Reshaping a nanobody against a ToxN/AbiQ family toxin

The target is a ToxN/AbiQ family toxin from a Lachnospiraceae type III toxin-antitoxin system: MALSFYDIDKEYVKYLQEGERNERGFTRVPNIEYPRNLPKFTCGVVLDVHEYKYYVPVSSYKMQKPDNILINIESERYNKVKGSLRFNYMFPVPDECINERIIADDPNKILLNLEWKFCNENEIRIRNKAKQTYSKVINKVNPSIVNNSCDFKLLERLCAEYQKQC

The starting binder is a nanobody: QVQLQESGGGVVGPGGSLRLACAFSGRVSSSYLLAWFRQTPGEERDFVAAISSNGRHTSYGDFVEGRFTITRDNAKNTVNLQMNFLKPEDTADYYCAASDGNTLFPEDFYWGQGTQVTVSS

This is the structural model for those sequences.
Amino acid sequence: MALSFYDIDKEYVKYLQEGERNERGFTRVPNIEYPRNLPKFTCGVVLDVHEYKYYVPVSSYKMQKPDNILINIESERYNKVKGSLRFNYMFPVPDECINERIIADDPNKILLNLEWKFCNENEIRIRNKAKQTYSKVINKVNPSIVNNSCDFKLLERLCAEYQKQC
Amino acid sequence: QVQLQESGGGVVGPGGSLRLACAFSGRVSSSYLLAWFRQTPGEERDFVAAISSNGRHTSYGDFVEGRFTITRDNAKNTVNLQMNFLKPEDTADYYCAASDGNTLFPEDFYWGQGTQVTVSS
Repeated sequence: MALSFYDIDKEYVKYLQEGERNERGFTRVPNIEYPRNLPKFTCGVVLDVHEYKYYVPVSSYKMQKPDNILINIESERYNKVKGSLRFNYMFPVPDECINERIIADDPNKILLNLEWKFCNENEIRIRNKAKQTYSKVINKVNPSIVNNSCDFKLLERLCAEYQKQC
Repeated sequence: QVQLQESGGGVVGPGGSLRLACAFSGRVSSSYLLAWFRQTPGEERDFVAAISSNGRHTSYGDFVEGRFTITRDNAKNTVNLQMNFLKPEDTADYYCAASDGNTLFPEDFYWGQGTQVTVSS
């Protein structure tokens, strides 16, 4: 299945954030809106485990970290890193809580199309990074990756609970 | 309004120690997650440490390697960063940060002005 960009339902994101806060004292699930009406979006589905489909935030953060992939765009207009896929912040989302972001309708469609192209040219690498990050966190390979990532197993339980309430 | 003011930066030799402090006021309360970040010229801010609102949960950046300790005192409205075994690569501007709702994601933070730490012989 090809990668695409998605907006995530606001109430679902809040539900995940609150559940994670209640158990670990903080949440790694990002807010889905910037203060200036610039909605955050995700790339997915990057990982499908059991019945949980994962989406990874597309961020403007440009520093290389062990569990990100820098979005390098080389074109006549752009010739540098424009952001990153941040796999330690990925989270599961039910199908009823996603809306595909239509690139042609987006005010930043030129950049968004280049980012989409990058993601699909790197699909295998992106899916492998998602799988590796998931494995590191659930197997608790080291305390740093666990502390710096979403609690994937907790979020899966919350995802299942949210679906039952629908 | 949220106001954050760092102090305690300075110059220290390799292997030395510094204790950074951040005083906060306004709407920053016992419900906020508090954190430290650092920035070198030409780079983005990098995560150093965070402490949850009730103080029971901490998180540290990979490069900390057990050398730094974040603590908070909600009665005094302060957060501290004890930095030990300092290395030249720890030279940076250090920023105090606060997040409403205990969200540990940098784009959601209120930022202080920064305090310079220089580690040199």

The site centres on the toxin's Gly25 to Asn31 loop, with Arg21, Lys40, Tyr61, Arg86 and Tyr89 also contributing. The nanobody approaches mainly through its CDR3 loop. Numbering runs sequentially along each chain and follows no antibody scheme. All structures and outcomes here are computer predictions, untested by experiment. Each step alters the parent sequence, meaning the best design so far.

What does tyrosine in place of Asp108 do in CDR3?

Result: The design ranks lower. Aspartate forms a salt bridge with toxin Lys40 and a hydrogen bond with toxin Asn31, whereas the variant cannot be placed reliably. Losing the charge that complements the lysine is a likely cause.

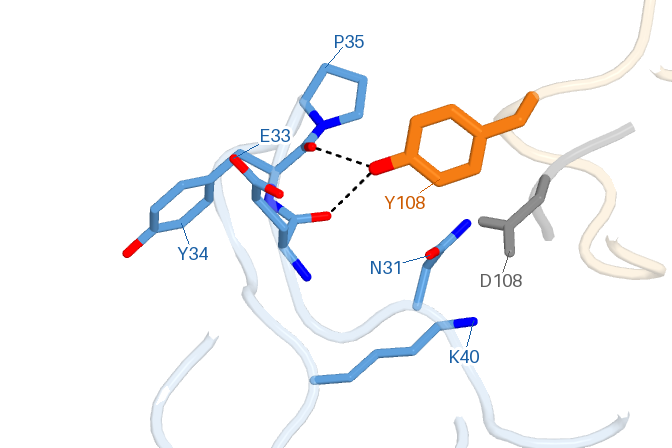
Tyrosine (orange) in place of Asp108 (gray), with toxin residues including Asn31 and Lys40 in blue. In every panel, a dashed line is a polar contact in that particular model; a bond that most other predictions lack is treated as absent in the text.

How does aspartate in place of CDR3's Asn102 fare?

Result: The modelled interface improves, and the swap is kept. The residue still lies against toxin Arg21 and bonds backbone to backbone with Thr27, and now also touches Phe26. A negative charge probably suits the arginine, although no salt bridge appears.

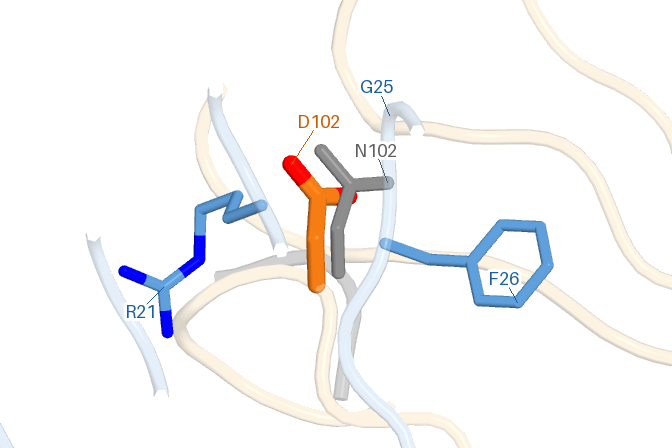
Aspartate in place of Asn102, with toxin Arg21, Gly25 and Phe26.

What about tyrosine in place of His57 in CDR2, together with phenylalanine in place of Asp102?

Result: The predicted effect is strongly negative. In the parent sequence, His57 rests on toxin Arg24 and Gly25 and hydrogen bonds to the Arg24 backbone. The variant has no dependable placement. Added bulk or lost charge could be responsible, but this step cannot separate the swaps.

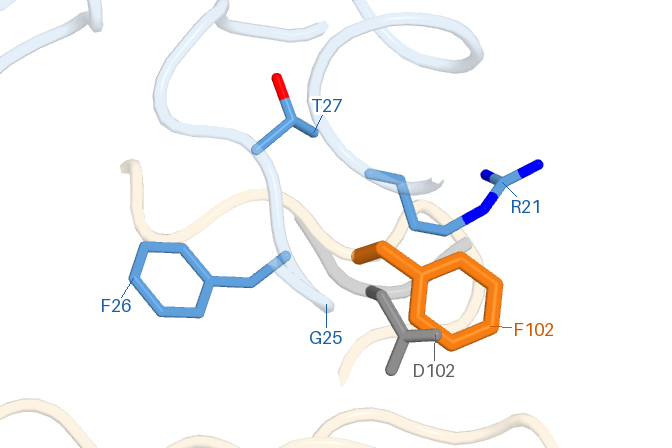
Phenylalanine in place of Asp102, with toxin Arg21, Phe26 and Thr27.

What happens with aspartate in place of Asn54 in CDR2 and asparagine in place of Asp102?

Result: The ranking is essentially unchanged, and the parent sequence stays. Position 54 makes no lasting contact either way, Asn102 retains the aspartate's contacts, and binder Thr103 gains a hydrogen bond to toxin Arg21. That bond, or the preserved net charge, may offset the loss of Asp102.

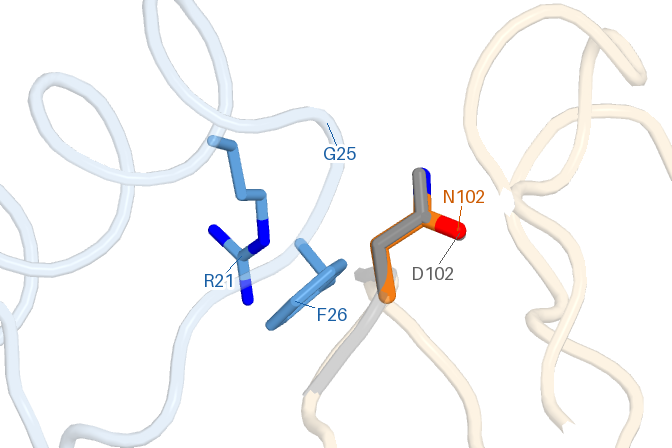
Asparagine in place of Asp102, with toxin Arg21, Gly25 and Phe26.

How does the nanobody respond to tyrosine in place of its Ser59?

Result: The modelled interface deteriorates sharply. This CDR2 serine hydrogen bonds to toxin Asn147, and with tyrosine the complex becomes uncertain. The ring may be too large for a spot that suits a short polar group.

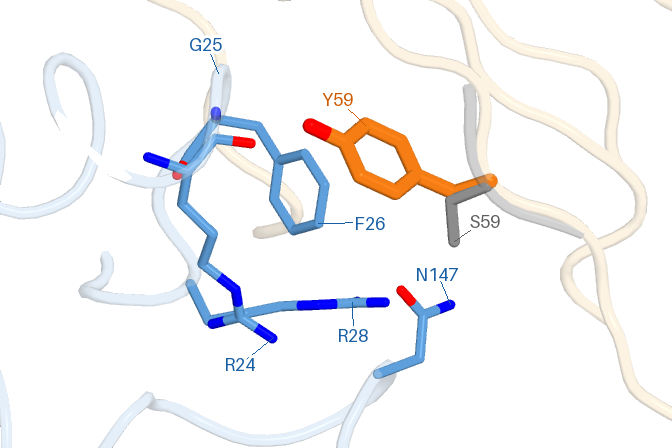
Tyrosine in place of binder Ser59, laid onto the earlier design's pose, with toxin Phe26, Arg28 and Asn147.

What follows from leucine in place of Phe105 and arginine in place of Tyr110, both in CDR3?

Result: The pair ranks far lower. Phe105 sits against toxin Pro30 and Tyr89, while Tyr110 has no consistent partner. The variant finds no convincing fit. Altered packing or a positive charge near a basic site could explain this, and neither is isolated.

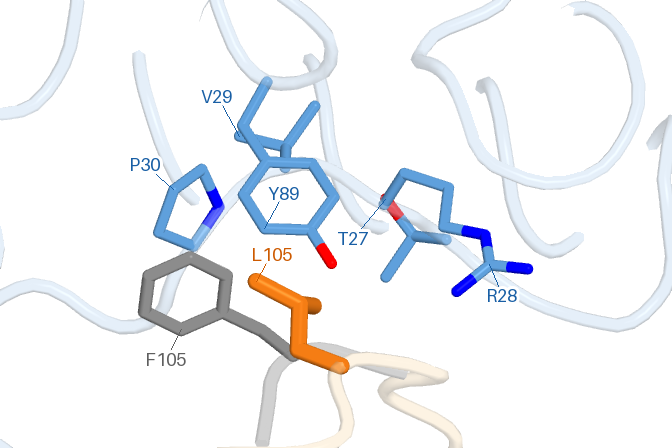
Leucine in place of Phe105, with toxin Arg28, Pro30 and Tyr89.

What if the binder has tryptophan in place of His57 and isoleucine in place of Gly101?

Result: This is predicted to diminish binding greatly. His57 lies against toxin Arg24 and Gly25, and the backbone of CDR3's Gly101 hydrogen bonds to toxin Arg21. Both replacements are bulkier, so crowding may be why no reliable complex emerges.

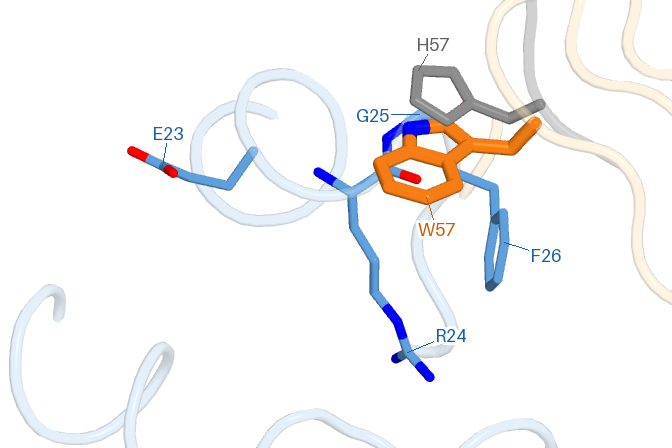
Tryptophan in place of His57, laid onto the earlier design's pose, with toxin Arg24 and Gly25.

What does phenylalanine in place of the binder's Asp102 do alone?

Result: It is expected to hurt. The aspartate's contacts with toxin Arg21, Phe26 and Thr27 give way to an uncertain arrangement. Even with Phe26 nearby, an aromatic ring seems a poor substitute for a small acid.

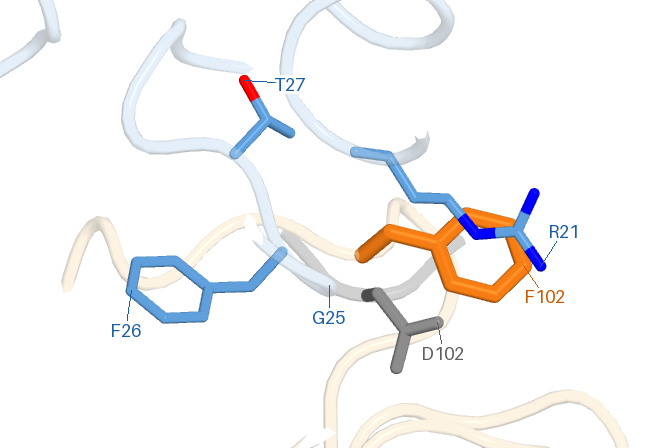
Phenylalanine in place of Asp102, with toxin Arg21, Gly25, Phe26 and Thr27.

How about serine in place of Glu107 in CDR3?

Result: The design ranks much lower. Glutamate hydrogen bonds to the toxin's Ser59 and Tyr61 backbone, while the serine variant cannot be positioned with confidence. Serine probably lacks the reach and charge for this polar patch.

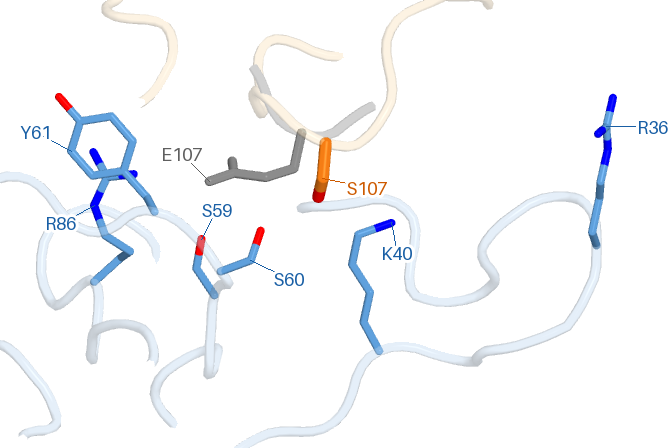
Serine in place of Glu107, with toxin Ser59, Tyr61 and Arg86.

What comes of alanine in place of CDR3's Pro106?

Result: The predicted effect is negative. Proline only grazes toxin Tyr89, so contacts hardly explain why the variant loses a clear placement. Its rigid ring may hold the loop in shape.

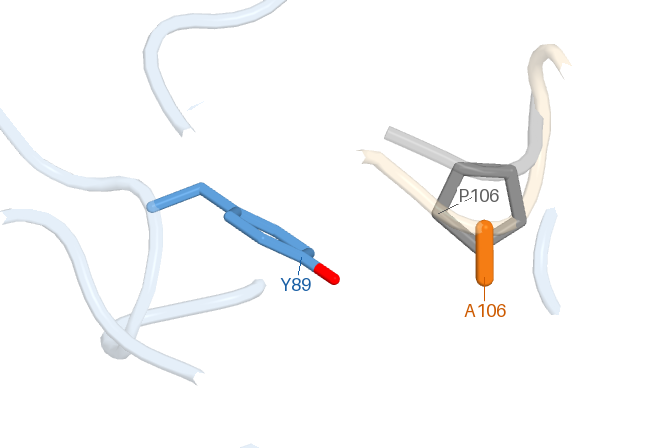
Alanine in place of Pro106, with toxin Tyr89.

What does asparagine in place of Ser52 do in CDR2?

Result: It is predicted to boost binding and joins the parent sequence. Serine scarcely reaches toxin Gly25, but asparagine hydrogen bonds to that residue's backbone. The longer side chain apparently closes the gap to a backbone that glycine leaves accessible.

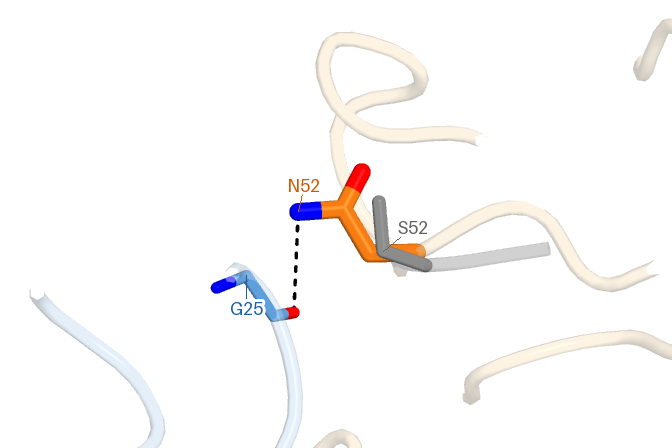
Asparagine in place of Ser52, with toxin Gly25.

How does CDR3 take histidine in place of Asp102 with glutamine in place of Glu107?

Result: The modelled interface deteriorates severely, leaving no trustworthy arrangement. In the parent sequence, Asp102 meets toxin Arg21 and Glu107 now forms a salt bridge with toxin Arg86. Removing both acids plausibly spoils the charge match, though each swap's share is unknown.

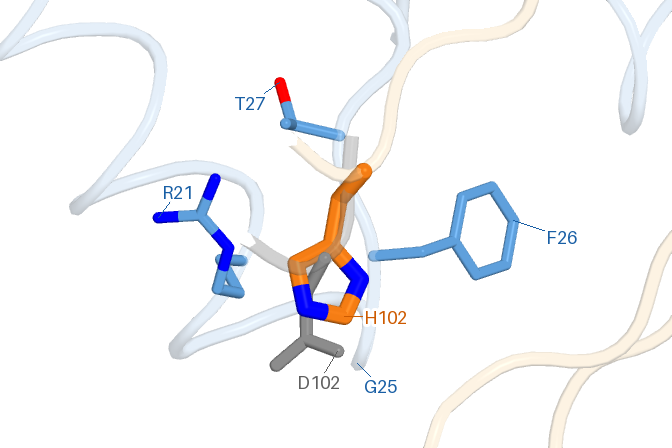
Histidine in place of Asp102, with toxin Arg21, Phe26 and Thr27.

And valine in place of Thr103 with aspartate in place of Glu107, in the same loop?

Result: The pair ranks higher, and both are carried forward. Valine rests on toxin Thr27 as threonine did. Asp107 keeps the hydrogen bond to toxin Ser59 and adds contacts with Tyr34 and the Ser60 backbone, while the Tyr61 contact and Arg86 salt bridge drop out. The binder's framework Glu44 also meets toxin Lys62. A shorter acid seems to fit, but neither swap can take sole credit.

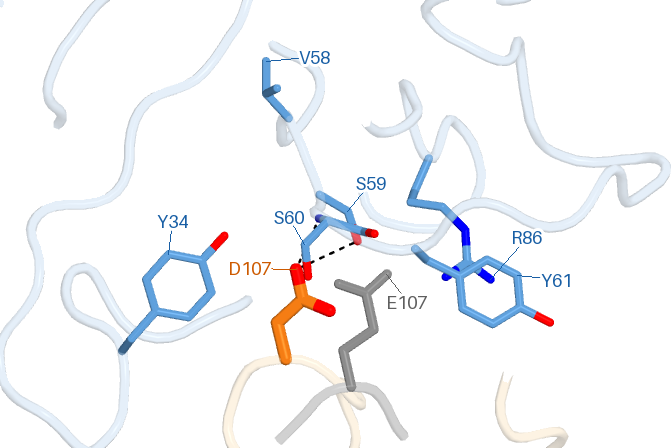
Aspartate in place of Glu107, with toxin Tyr34, Ser59, Ser60 and Arg86.

What happens with glycine in place of Ser99 and valine in place of Phe105 in CDR3?

Result: Together they are expected to help, and both are kept. Position 99 has no stable contact before or after. Valine preserves the packing against toxin Pro30 and Tyr89 and adds Arg28. Elsewhere, binder Leu33 meets toxin Phe26, and Glu44 trades toxin Lys62 for a hydrogen bond to Tyr61 and a salt bridge with Lys65. Binder Asp46 loses its own bridge to that lysine, and Asn52 loses its packing against toxin Gly25. The smaller residues may jointly let the nanobody settle differently.

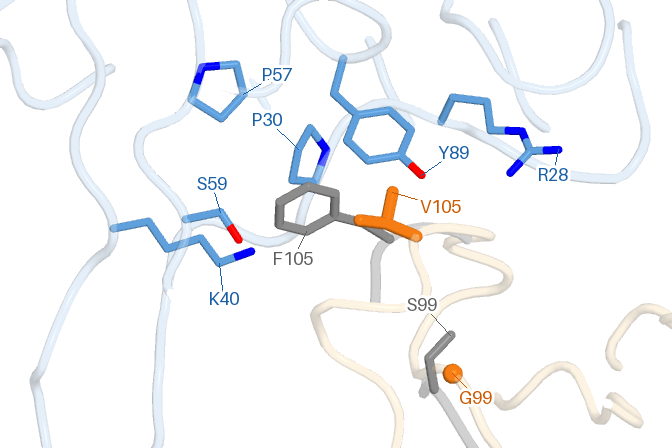
Valine in place of Phe105 and glycine in place of Ser99, with toxin Arg28, Pro30 and Tyr89.

What is the effect of serine in place of the binder's Asp102?

Result: Predicted binding diminishes greatly. Serine keeps the contacts with toxin Arg21 and Thr27, so these do not explain the drop. Binder Asn52 loses its hydrogen bond to toxin Gly25, while binder Ser59 gains contact with toxin Phe26. The missing charge and the lost bond are both possible causes.

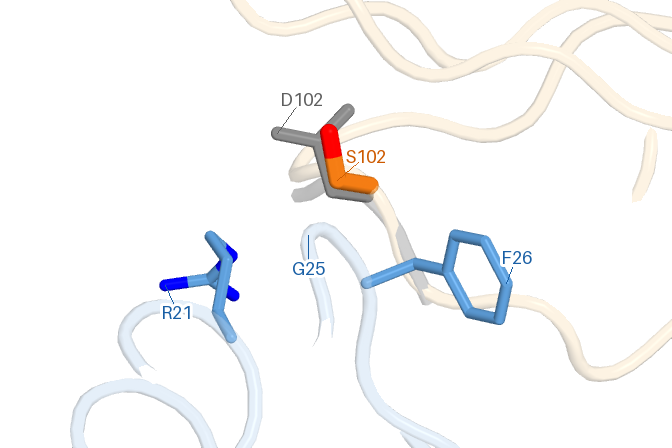
Serine in place of Asp102, with toxin Arg21, Gly25 and Phe26.

What if CDR3 has aspartate in place of Gly101 and glycine in place of Asp102?

Result: The predicted effect is about neutral, so the parent sequence stands. Gly102 keeps the backbone bond to toxin Thr27, while Asp101 only brushes Arg21. The hydrogen bonds from binder positions 44, 52 and 101 disappear, but binder Asp62 gains contacts with toxin Pro143 and Ser144, and binder Ser59 with toxin Phe26. Keeping an acid nearby may compensate for removing Asp102.

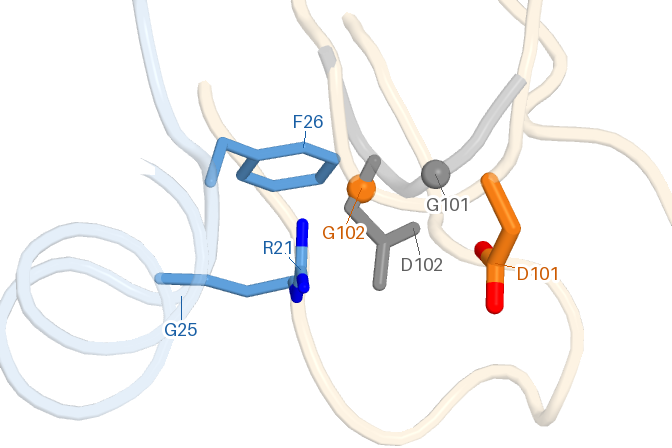
Glycine in place of Asp102 and aspartate in place of Gly101, with toxin Arg21, Gly25 and Phe26.

The best design carries Asn52, Gly99, Asp102, Val103, Val105 and Asp107. It ranks far higher than the start, and its interface is predicted with confidence: QVQLQESGGGVVGPGGSLRLACAFSGRVSSSYLLAWFRQTPGEERDFVAAINSNGRHTSYGDFVEGRFTITRDNAKNTVNLQMNFLKPEDTADYYCAAGDGDVLVPDDFYWGQGTQVTVSS

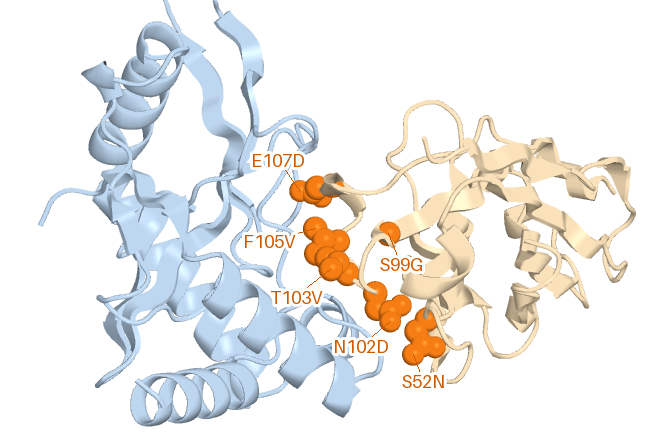
The whole final complex, with the toxin pale blue, the nanobody pale orange and side chains that differ from the start as orange spheres.

What does this target want from a binder?

The predictions favor a CDR3 whose backbone pairs with toxin Thr27 through positions 102 and 104. Nonpolar side chains at 103 to 105, here valine, leucine and valine, cover the toxin's Phe26 to Arg28, Pro30 and Tyr89. Acids flank this core: binder Asp102 beside toxin Arg21, Asp107 by toxin Ser59 and bridging to Arg86 in the final model, and Asp108 opposite toxin Lys40. Outside CDR3, asparagine at 52 reaches the toxin's Gly25 backbone, and framework Glu44 engages toxin Tyr61 and Lys65.

The predictions disfavor removing the CDR3 acids without compensation, putting aromatic rings at binder positions 59, 102 or 108, and giving up Pro106 for alanine. Larger rings at 57, isoleucine at 101, leucine at 105 and arginine at 110 also appear in much lower-ranked designs, but only alongside other swaps, so those warnings are less certain.